The starting design was a 118-residue nanobody (VHH) set against the NusG-like N-terminal domain-containing protein of a Psychroflexus species, with all three CDR loops and part of the framework touching the target. The structures and outcomes given here were computed rather than measured, so they are plausible but unconfirmed.

Target sequence: MKKILNLKVFWYALHTNSRAEKQVHERLQKQGYESFLPLMTTIKQWSDRKKKVVAPLISSFVFLQATPKDLLAVVKTQGVVGVFKAFRQTRHCSRR

Starting design: QVQLQESGGGLVQAGGSLRLSCAASGSISSILLYGWYRQAPGKEREFVAAILDDGYTFYADSVKGRFTISRDNAKNTVYLQMNSLKPEDTAVYYCAVFDGGGGPKFYWGQGTQVTVSS

Predicted complex (target, then binder):
């Protein structure tokens, strides 16, 4: 059972330092992990002009699809506070 | 693909209550969370509440204690019970889901208007 779970790909919510969501997402992608940071584009009125502002939909979280073994390296990533949650929905790794 | 349909918005006096519903259909077996967001005229769309697949909930500070998010797993429907409504709660309320299947994506509903009169 333990070996089978380490081959399965799970979704995780990672808790990040405040305002570090984009940096954590980029760091995880550079390490080869499949991370996801949902973003929201809004328009703020700034003086007499409008400015697009892009911000995370859910503050202080980055979503990660990985195996449980990957978490050992993932939690060491700068800006990651820890694993908040493992989602019960799973996808098996492709055989290659 | 996920399709979302909000309902339950309307006009209500301050101190009143409304219950919003969001029914999800389509490829819904891989939804990881449901959320509610709102956007008032001239303001940014802001987070209101979310519920995860295990029932864990999050709330914006501005609505804690007044709003309750809940889910009916059998109907694939999420609810937002809004009590003690204030004029500041006036906004279009959007349902959103995070689908973790295939290519992960957020899906948005069309929104439902909530207007709170003083």
């Amino acid at each position: 059972m333990k070996k089978i779970l380490n081959l399965k790909v799970f979704w995780y919510a990672l808790h990040t330092n405040s305002r570090a969501e984009k940096q954590v997402h980029e760091r995880l992608q550079k390490q080869g992990y499949e991370s996801f940071l949902p973003l929201m584009t809004t328009i703020k009125q700034w003086s007499d002009r409008k400015k697009k502002v892009v911000a995370p939909l859910i503050s202080s979280f980055v979503f990660l699809q990985a195996t449980p073994k990957d978490l050992l390296a993932v939690v060491k990533t700068q800006g990651v506070v820890g694993v908040f949650k493992a989602f019960r929905q799973t996808r098996h790794c492709s055989r290659r | 693909q996920v399709q979302l349909q909000e309902s339950g918005g309307g006009l209500v006096q301050a101190g009143g209550s409304l219950r919003l519903s969001c029914a999800a259909s389509g490829s819904i077996s891989s939804i990881l969370l449901y959320g509610w967001y709102r956007q008032a005229p001239g303001k940014e769309r802001e987070f209101v509440a979310a519920i995860l697949d295990d029932g864990y909930t999050f709330y914006a500070d501005s609505v804690k204690g007044r709003f309750t998010i809940s889910r009916d797993n059998a109907k694939n429907t999420v609810y937002l019970q809004m009590n003690s409504l204030k004029p500041e709660d006036t906004a279009v309320y959007y349902c959103a889901v995070f689908d973790g299947g295939g290519g992960p994506k957020f899906y948005w509903g069309q929104g439902t208007q909530v207007t709170v009169s003083s």

Residues are numbered sequentially along each chain, not by an antibody scheme. In CDR1, Leu32 lay against the target's Trp11, Phe87 and Gln89, while the backbones of Ser29 and Ile31 hydrogen-bonded to that glutamine. In CDR2, Leu52, Tyr56 and Phe58 together covered target Phe61, Phe84, Lys85 and Phe87, and both Asp53 and Asp54 formed salt bridges with the lysine.

In CDR3, Phe98, Pro104 and Phe106 spread over target Trp11, Phe36, Pro38, Leu57 and Phe63, and the Gly100 backbone hydrogen-bonded to the tryptophan. Framework residues Tyr37, Glu44, Arg45 and Trp108 met the target around Met40, Thr42 and Leu57.

## Trial 1: positions 52, 99 and 103

Changing leucine 52 to phenylalanine, aspartate 99 to serine and glycine 103 to serine improved predicted binding. Leu52 had touched target Lys85 and Phe87, whereas the new ring lay against Phe84 and Lys85. Neither serine made a lasting contact. Binder Leu33 gained target Ile58 and Phe63, and binder Phe106 lost target Phe36. A ring plausibly suits this aromatic patch, but the trial could not separate the substitutions. All three were carried forward in the incumbent, the best design so far.

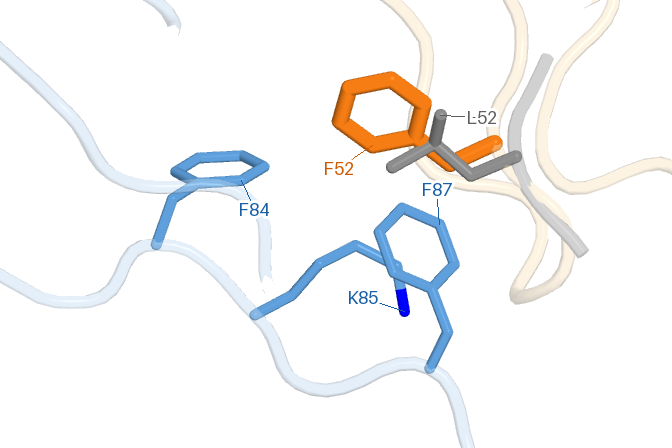
Leucine 52 to phenylalanine, with the old side chain in gray, the new one in orange and target Phe84, Lys85 and Phe87 in blue. Each close-up shows one of several predicted models, with close polar atoms joined by dashes; the text follows the consensus of the predictions, so the two can differ.

## Trial 2: position 106

Predicted binding was greatly improved by phenylalanine 106 to asparagine. The ring had rested on target Pro38 and Leu57, and the amide instead hydrogen-bonded to the backbone of target Leu39. Binder Arg45 exchanged its contact with target Met40 for a backbone hydrogen bond to Thr42, and several hydrophobic contacts were rearranged. An available backbone group on this strand may be better served by a small polar partner than by a ring. Asn106 was kept.

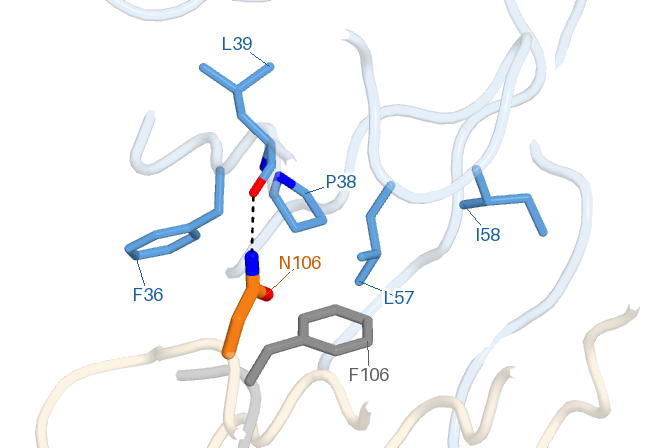
Phenylalanine 106 to asparagine, beside target Pro38, Leu39 and Leu57.

## Trial 3: position 100

Glycine 100 to tyrosine sharply reduced predicted binding. The glycine had only grazed target Trp11, and the tyrosine packed against it. However, binder Phe98 lost that same tryptophan, and binder Phe52 lost target Phe61. The added ring seems to have displaced more useful packing, and the incumbent stayed.

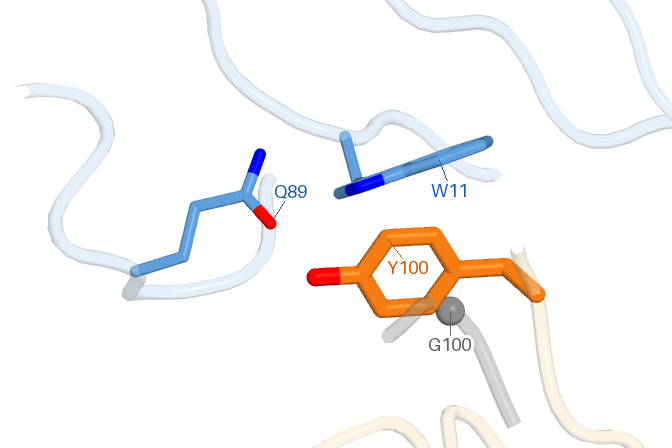
Glycine 100 to tyrosine, with target Trp11 and Gln89.

## Trial 4: position 30

Serine 30 to glycine left predicted binding essentially unchanged. Either residue only brushed target Gln89, which suggests that the hydroxyl contributed little. The incumbent kept its serine.

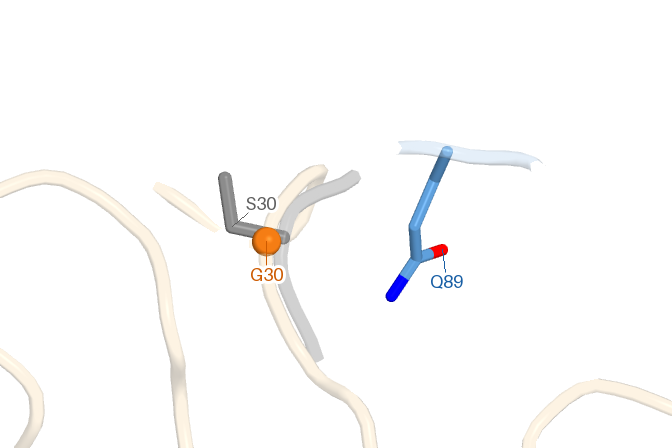
Serine 30 to glycine, near target Gln89.

## Trial 5: position 98

With phenylalanine 98 to glutamine, predicted binding was greatly reduced. The ring had sat among target Trp11, Pro38 and Phe63, a nonpolar surface that an amide would probably cover poorly. The variant could not be placed reliably on the target, so its contacts are unknown. Phe98 remained.

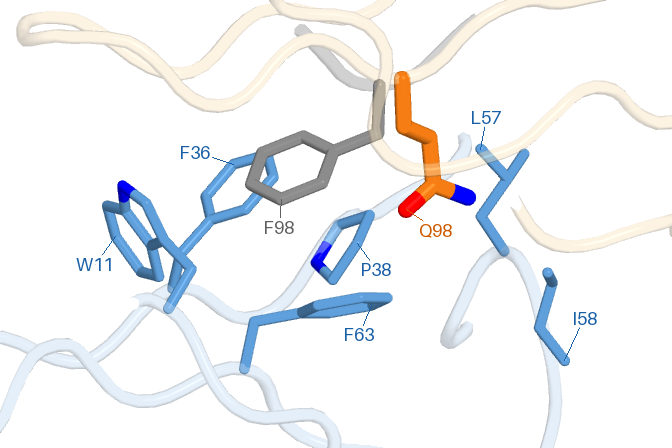
Phenylalanine 98 to glutamine, among target residues including Trp11, Pro38 and Phe63.

## Trial 6: position 29

Predicted binding was about the same after changing serine 29 to glycine. The backbone hydrogen bond to target Gln89 disappeared and nothing replaced it, so that bond appears dispensable on its own. The substitution was not adopted.

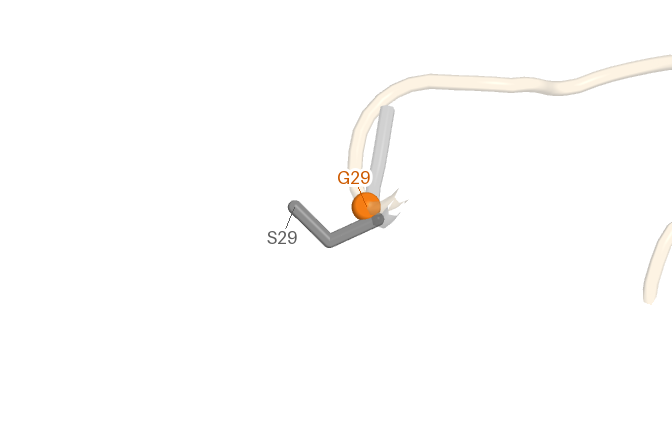
Serine 29 to glycine, with no target residue near enough to be drawn.

## Trial 7: position 53

Aspartate 53 to glutamine made no appreciable difference to predicted binding. The neutral side chain still leaned on target Phe87 but gave up the salt bridge to Lys85. Surface ion pairs often yield little because water competes for both charges, which may have applied here. Asp53 was retained.

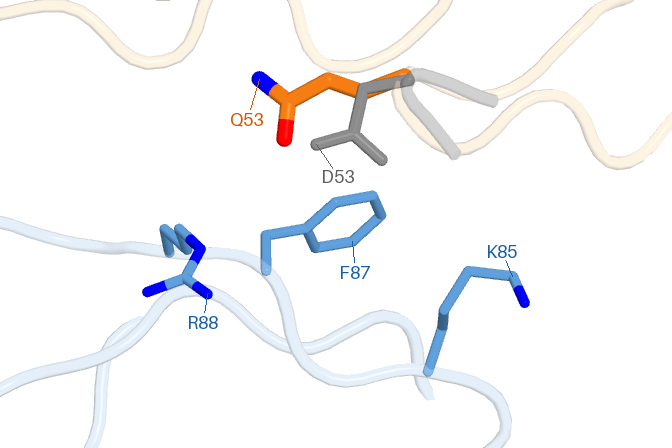
Aspartate 53 to glutamine, with target Lys85, Phe87 and Arg88.

## Trial 8: position 54

Aspartate 54 to glycine improved predicted binding. The aspartate had packed and paired with target Lys85, which the glycine scarcely reached, and binder Asp53 lost its salt bridge too. Meanwhile binder Leu32 gained target Gln89, and binder Leu33 gained target Leu57 and Phe63. Glycine's backbone freedom may have let the neighbouring loops settle more closely, outweighing the lost ion pairs. Gly54 joined the incumbent.

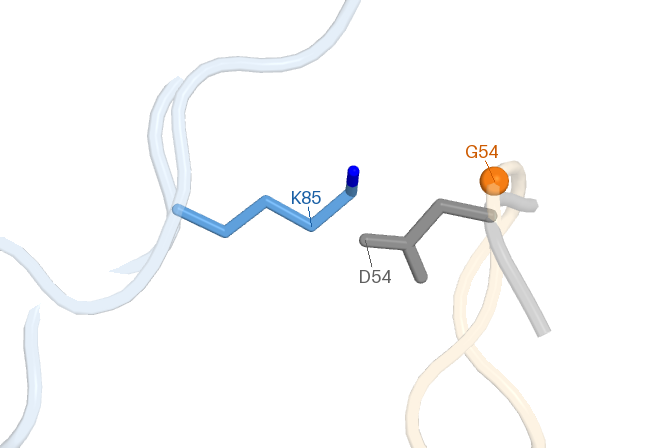
Aspartate 54 to glycine, beside target Lys85.

## Trial 9: positions 30, 31 and 100

Together, serine 30 to lysine, isoleucine 31 to asparagine and glycine 100 to lysine greatly reduced predicted binding. The binder shifted, and Lys100 formed a salt bridge with target Glu34 in place of the glycine's faint contact with Trp11. Binder positions 29 through 32 all lost touch with target Gln89. The new charge pair apparently did not repay the disruption of CDR1, though no single substitution can be blamed. None was kept.

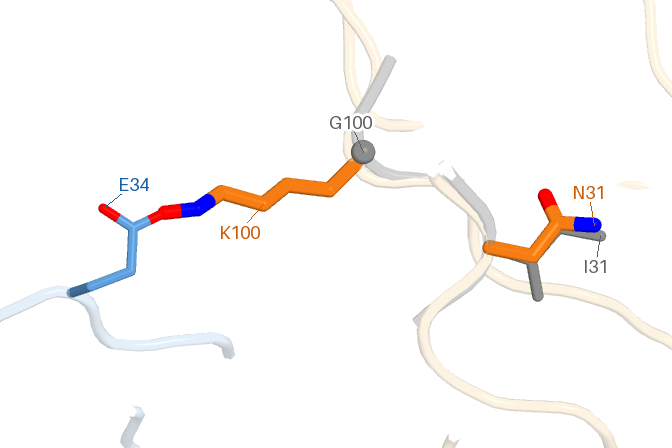
Glycine 100 to lysine and isoleucine 31 to asparagine, with target Glu34 and the old binder overlaid on the new pose.

## Trial 10: position 33

Predicted binding was much reduced by leucine 33 to glycine. The leucine had reached target Leu57, Ile58 and Phe63, while the glycine held no steady contact. Binder Phe98 picked up the first two, but Ser29, Ile31 and Leu32 of CDR1 all let go of target Gln89. Leu33, which stayed, probably both fills a hydrophobic space and anchors its loop.

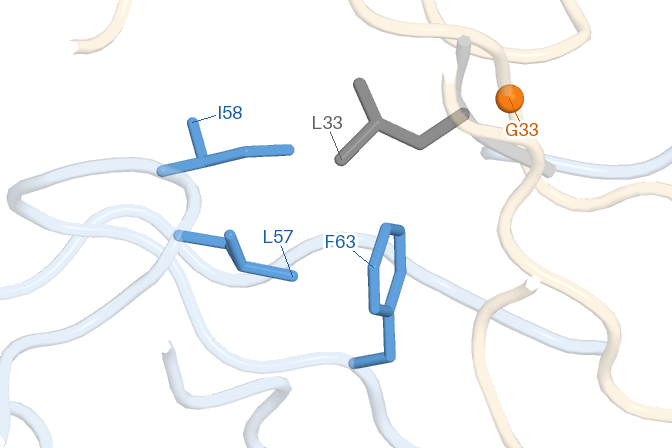
Leucine 33 to glycine, facing target Leu57, Ile58 and Phe63.

## Trial 11: position 52

Reverting phenylalanine 52 to leucine reduced predicted binding. In the incumbent the ring touched target Ala13, Ile58, Phe61, Phe63, Phe84, Lys85 and Phe87, and leucine retained only Phe63, Phe84 and Phe87. This isolated one substitution from the first trial and supported the value of the broader aromatic side chain, at least in this background. Phe52 was retained.

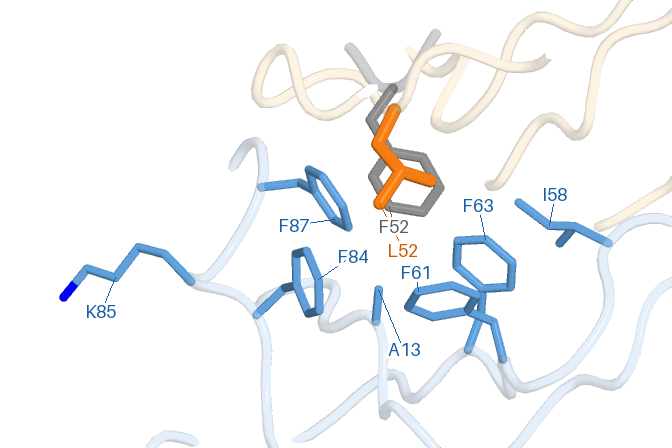
Phenylalanine 52 to leucine, amid target Ala13, Ile58, Phe61, Phe63, Phe84, Lys85 and Phe87.

## Trial 12: position 32

Leucine 32 to phenylalanine strongly reduced predicted binding. The leucine had fitted among target Trp11, Phe63, Phe87 and Gln89, and no dependable arrangement emerged for the variant. Despite its aromatic lining, this site may lack the room or shape for a ring. The incumbent stood.

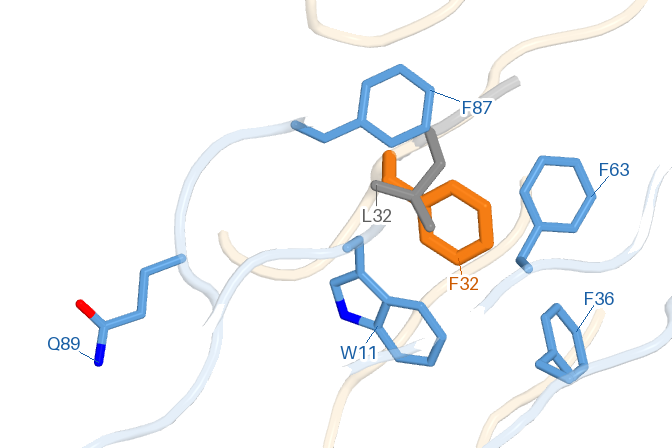
Leucine 32 to phenylalanine, with target Trp11, Phe36, Phe63, Phe87 and Gln89.

## Trial 13: position 100

A large reduction in predicted binding followed glycine 100 to tryptophan. The glycine had lain at the edge of target Trp11, but the variant's placement was too uncertain to assign contacts. As with tyrosine, bulk or the loss of glycine's flexibility may have disturbed CDR3. Gly100 stayed.

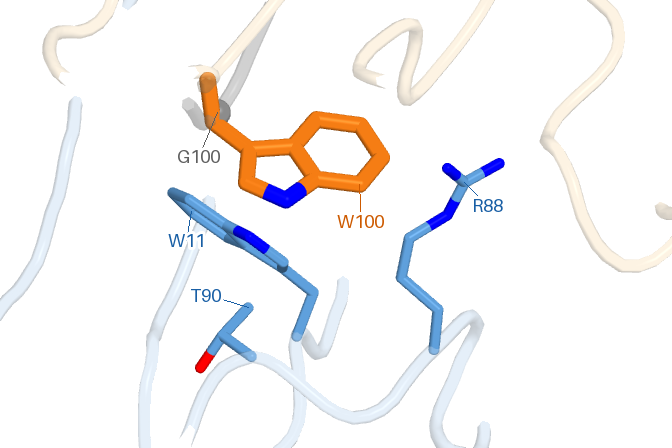
Glycine 100 to tryptophan, near target Trp11, Arg88 and Thr90.

## Trial 14: positions 32, 56 and 100

Combining leucine 32 to isoleucine, tyrosine 56 to aspartate and glycine 100 to tyrosine reduced predicted binding severely. Binder Leu32 and Gly100 had bordered target Trp11, and binder Tyr56 had covered target Phe84 and Lys85. The variant gave no trustworthy complex for comparison. Since Tyr100 had already been costly alone, the trial said little about the other two substitutions. All were discarded.

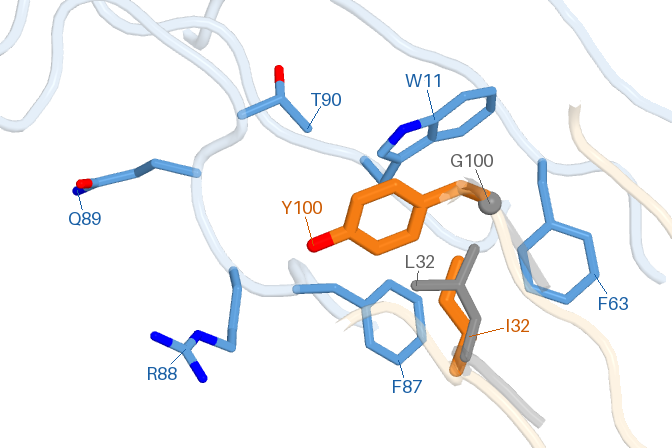
Leucine 32 to isoleucine and glycine 100 to tyrosine, with target residues including Trp11, Phe63, Phe87 and Gln89.

## Trial 15: position 33

Leucine 33 to threonine left predicted binding greatly reduced. Threonine still touched target Ile58 but missed Leu57 and Phe63, and CDR1 again lost its hydrogen bonds and packing with target Gln89. A new bond from binder Asp53 to the backbone of target Arg88 did not compensate. Like glycine, threonine presumably lacked the nonpolar reach of leucine, which was kept.

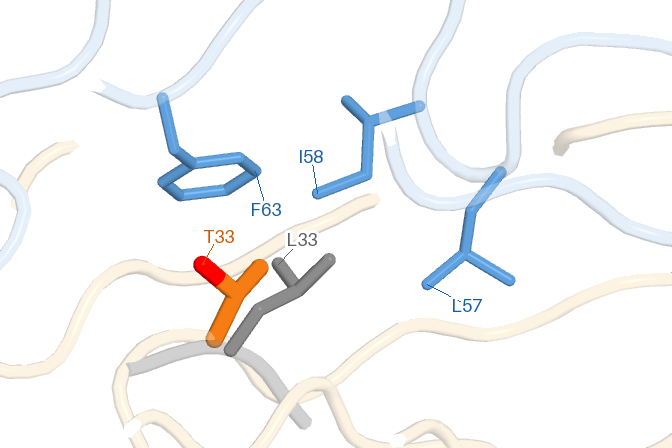
Leucine 33 to threonine, beside target Leu57, Ile58 and Phe63.

## Trial 16: position 29

Predicted binding was effectively unchanged by serine 29 to tyrosine. The hydrogen bond to target Gln89 came from the backbone and survived, while the ring added no contact. With glycine also tolerated, side-chain size seemed to matter little here. The incumbent kept Ser29.

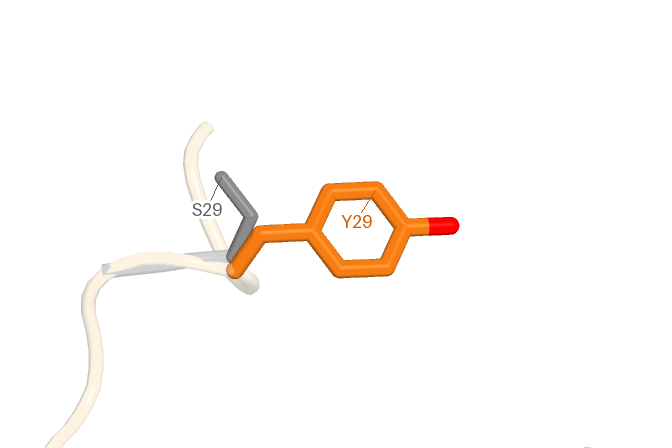
Serine 29 to tyrosine, with no target residue within drawing distance.

## Trial 17: positions 50, 53 and 98

Alanine 50 to isoleucine, aspartate 53 to phenylalanine and phenylalanine 98 to alanine together reduced predicted binding by a wide margin. Ile50 pressed on target Ile58, which alanine had hardly reached. Phe53 lay on target Phe87 and Arg88, replacing hydrogen bonds to Lys85 and Gln89. Ala98 kept target Pro38 but lost Trp11 and Phe63, and CDR1's bonds to target Gln89 also broke. Removing the ring at 98 is a plausible cause, given the glutamine result, but it was not isolated here. The set was dropped.

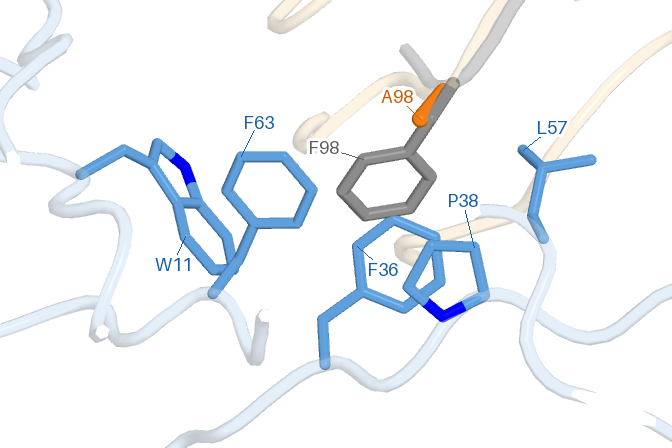
Phenylalanine 98 to alanine, with target Trp11, Phe36, Pro38, Leu57 and Phe63.

## Trial 18: position 32

Predicted binding was sharply reduced by leucine 32 to tyrosine. The leucine's fit against target Trp11, Phe63, Phe87 and Gln89 gave way to a complex too uncertain to interpret. Phenylalanine had behaved alike, pointing to the ring more than the hydroxyl as the likely difficulty. Leu32 remained.

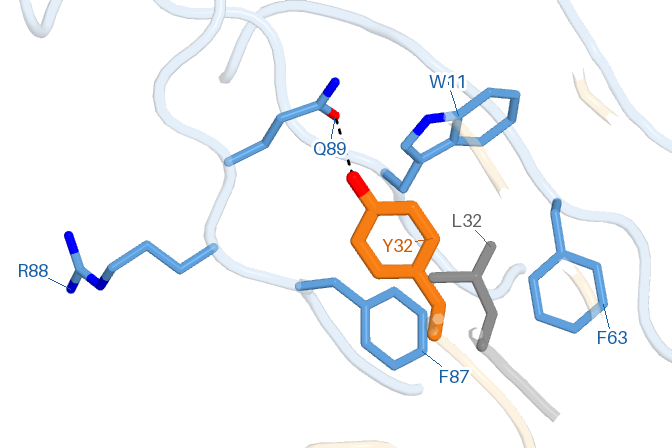
Leucine 32 to tyrosine, among target Trp11, Phe63, Phe87, Arg88 and Gln89.

## The resulting design

The best design came from trial 8. It carried leucine 52 to phenylalanine, aspartate 54 to glycine, aspartate 99 to serine, glycine 103 to serine and phenylalanine 106 to asparagine. Its predicted binding was greatly improved over the start, and its interface was modelled with confidence.

Final design: QVQLQESGGGLVQAGGSLRLSCAASGSISSILLYGWYRQAPGKEREFVAAIFDGGYTFYADSVKGRFTISRDNAKNTVYLQMNSLKPEDTAVYYCAVFSGGGSPKNYWGQGTQVTVSS

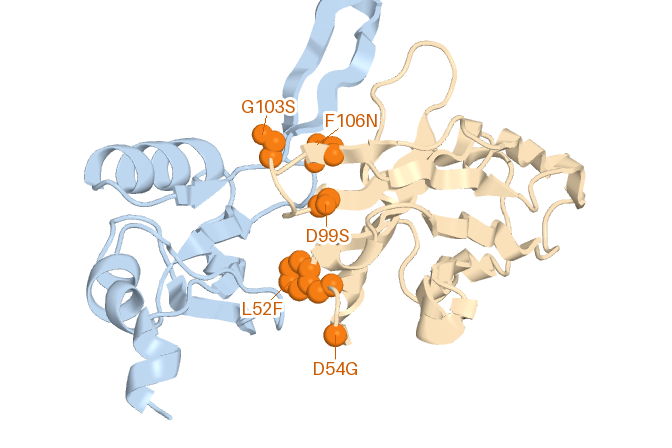
The whole final complex, with the target in pale blue, the binder in pale orange and side chains that differ from the start as orange spheres.

## What the predictions favor

The predictions favor closely fitted hydrophobic side chains around the target's Trp11, Leu57, Ile58, Phe63 and Phe84. On the binder, that means leucines at 32 and 33 and phenylalanines at 52 and 98. Size preferences were local: a ring did better than leucine at 52 and far worse at 32. Binder Tyr37, Tyr56, Phe58, Pro104 and Trp108 extended this packing, though none was tested alone.

Around that core, the predictions favor asparagine at 106, bonding to the backbone of target Leu39, and glycine at 54 and 100. Salt bridges to target Lys85 appeared expendable, and binder positions 29 and 30 tolerated the single substitutions tried. The separate value of the serines at 99 and 103 is unknown.

The changes to avoid are rings at 32, short or polar residues at 33, loss of the ring at 52 or 98, and large side chains at 100. Detachment of CDR1 as a whole from target Gln89 repeatedly accompanied much weaker predicted binding, even when new contacts formed elsewhere.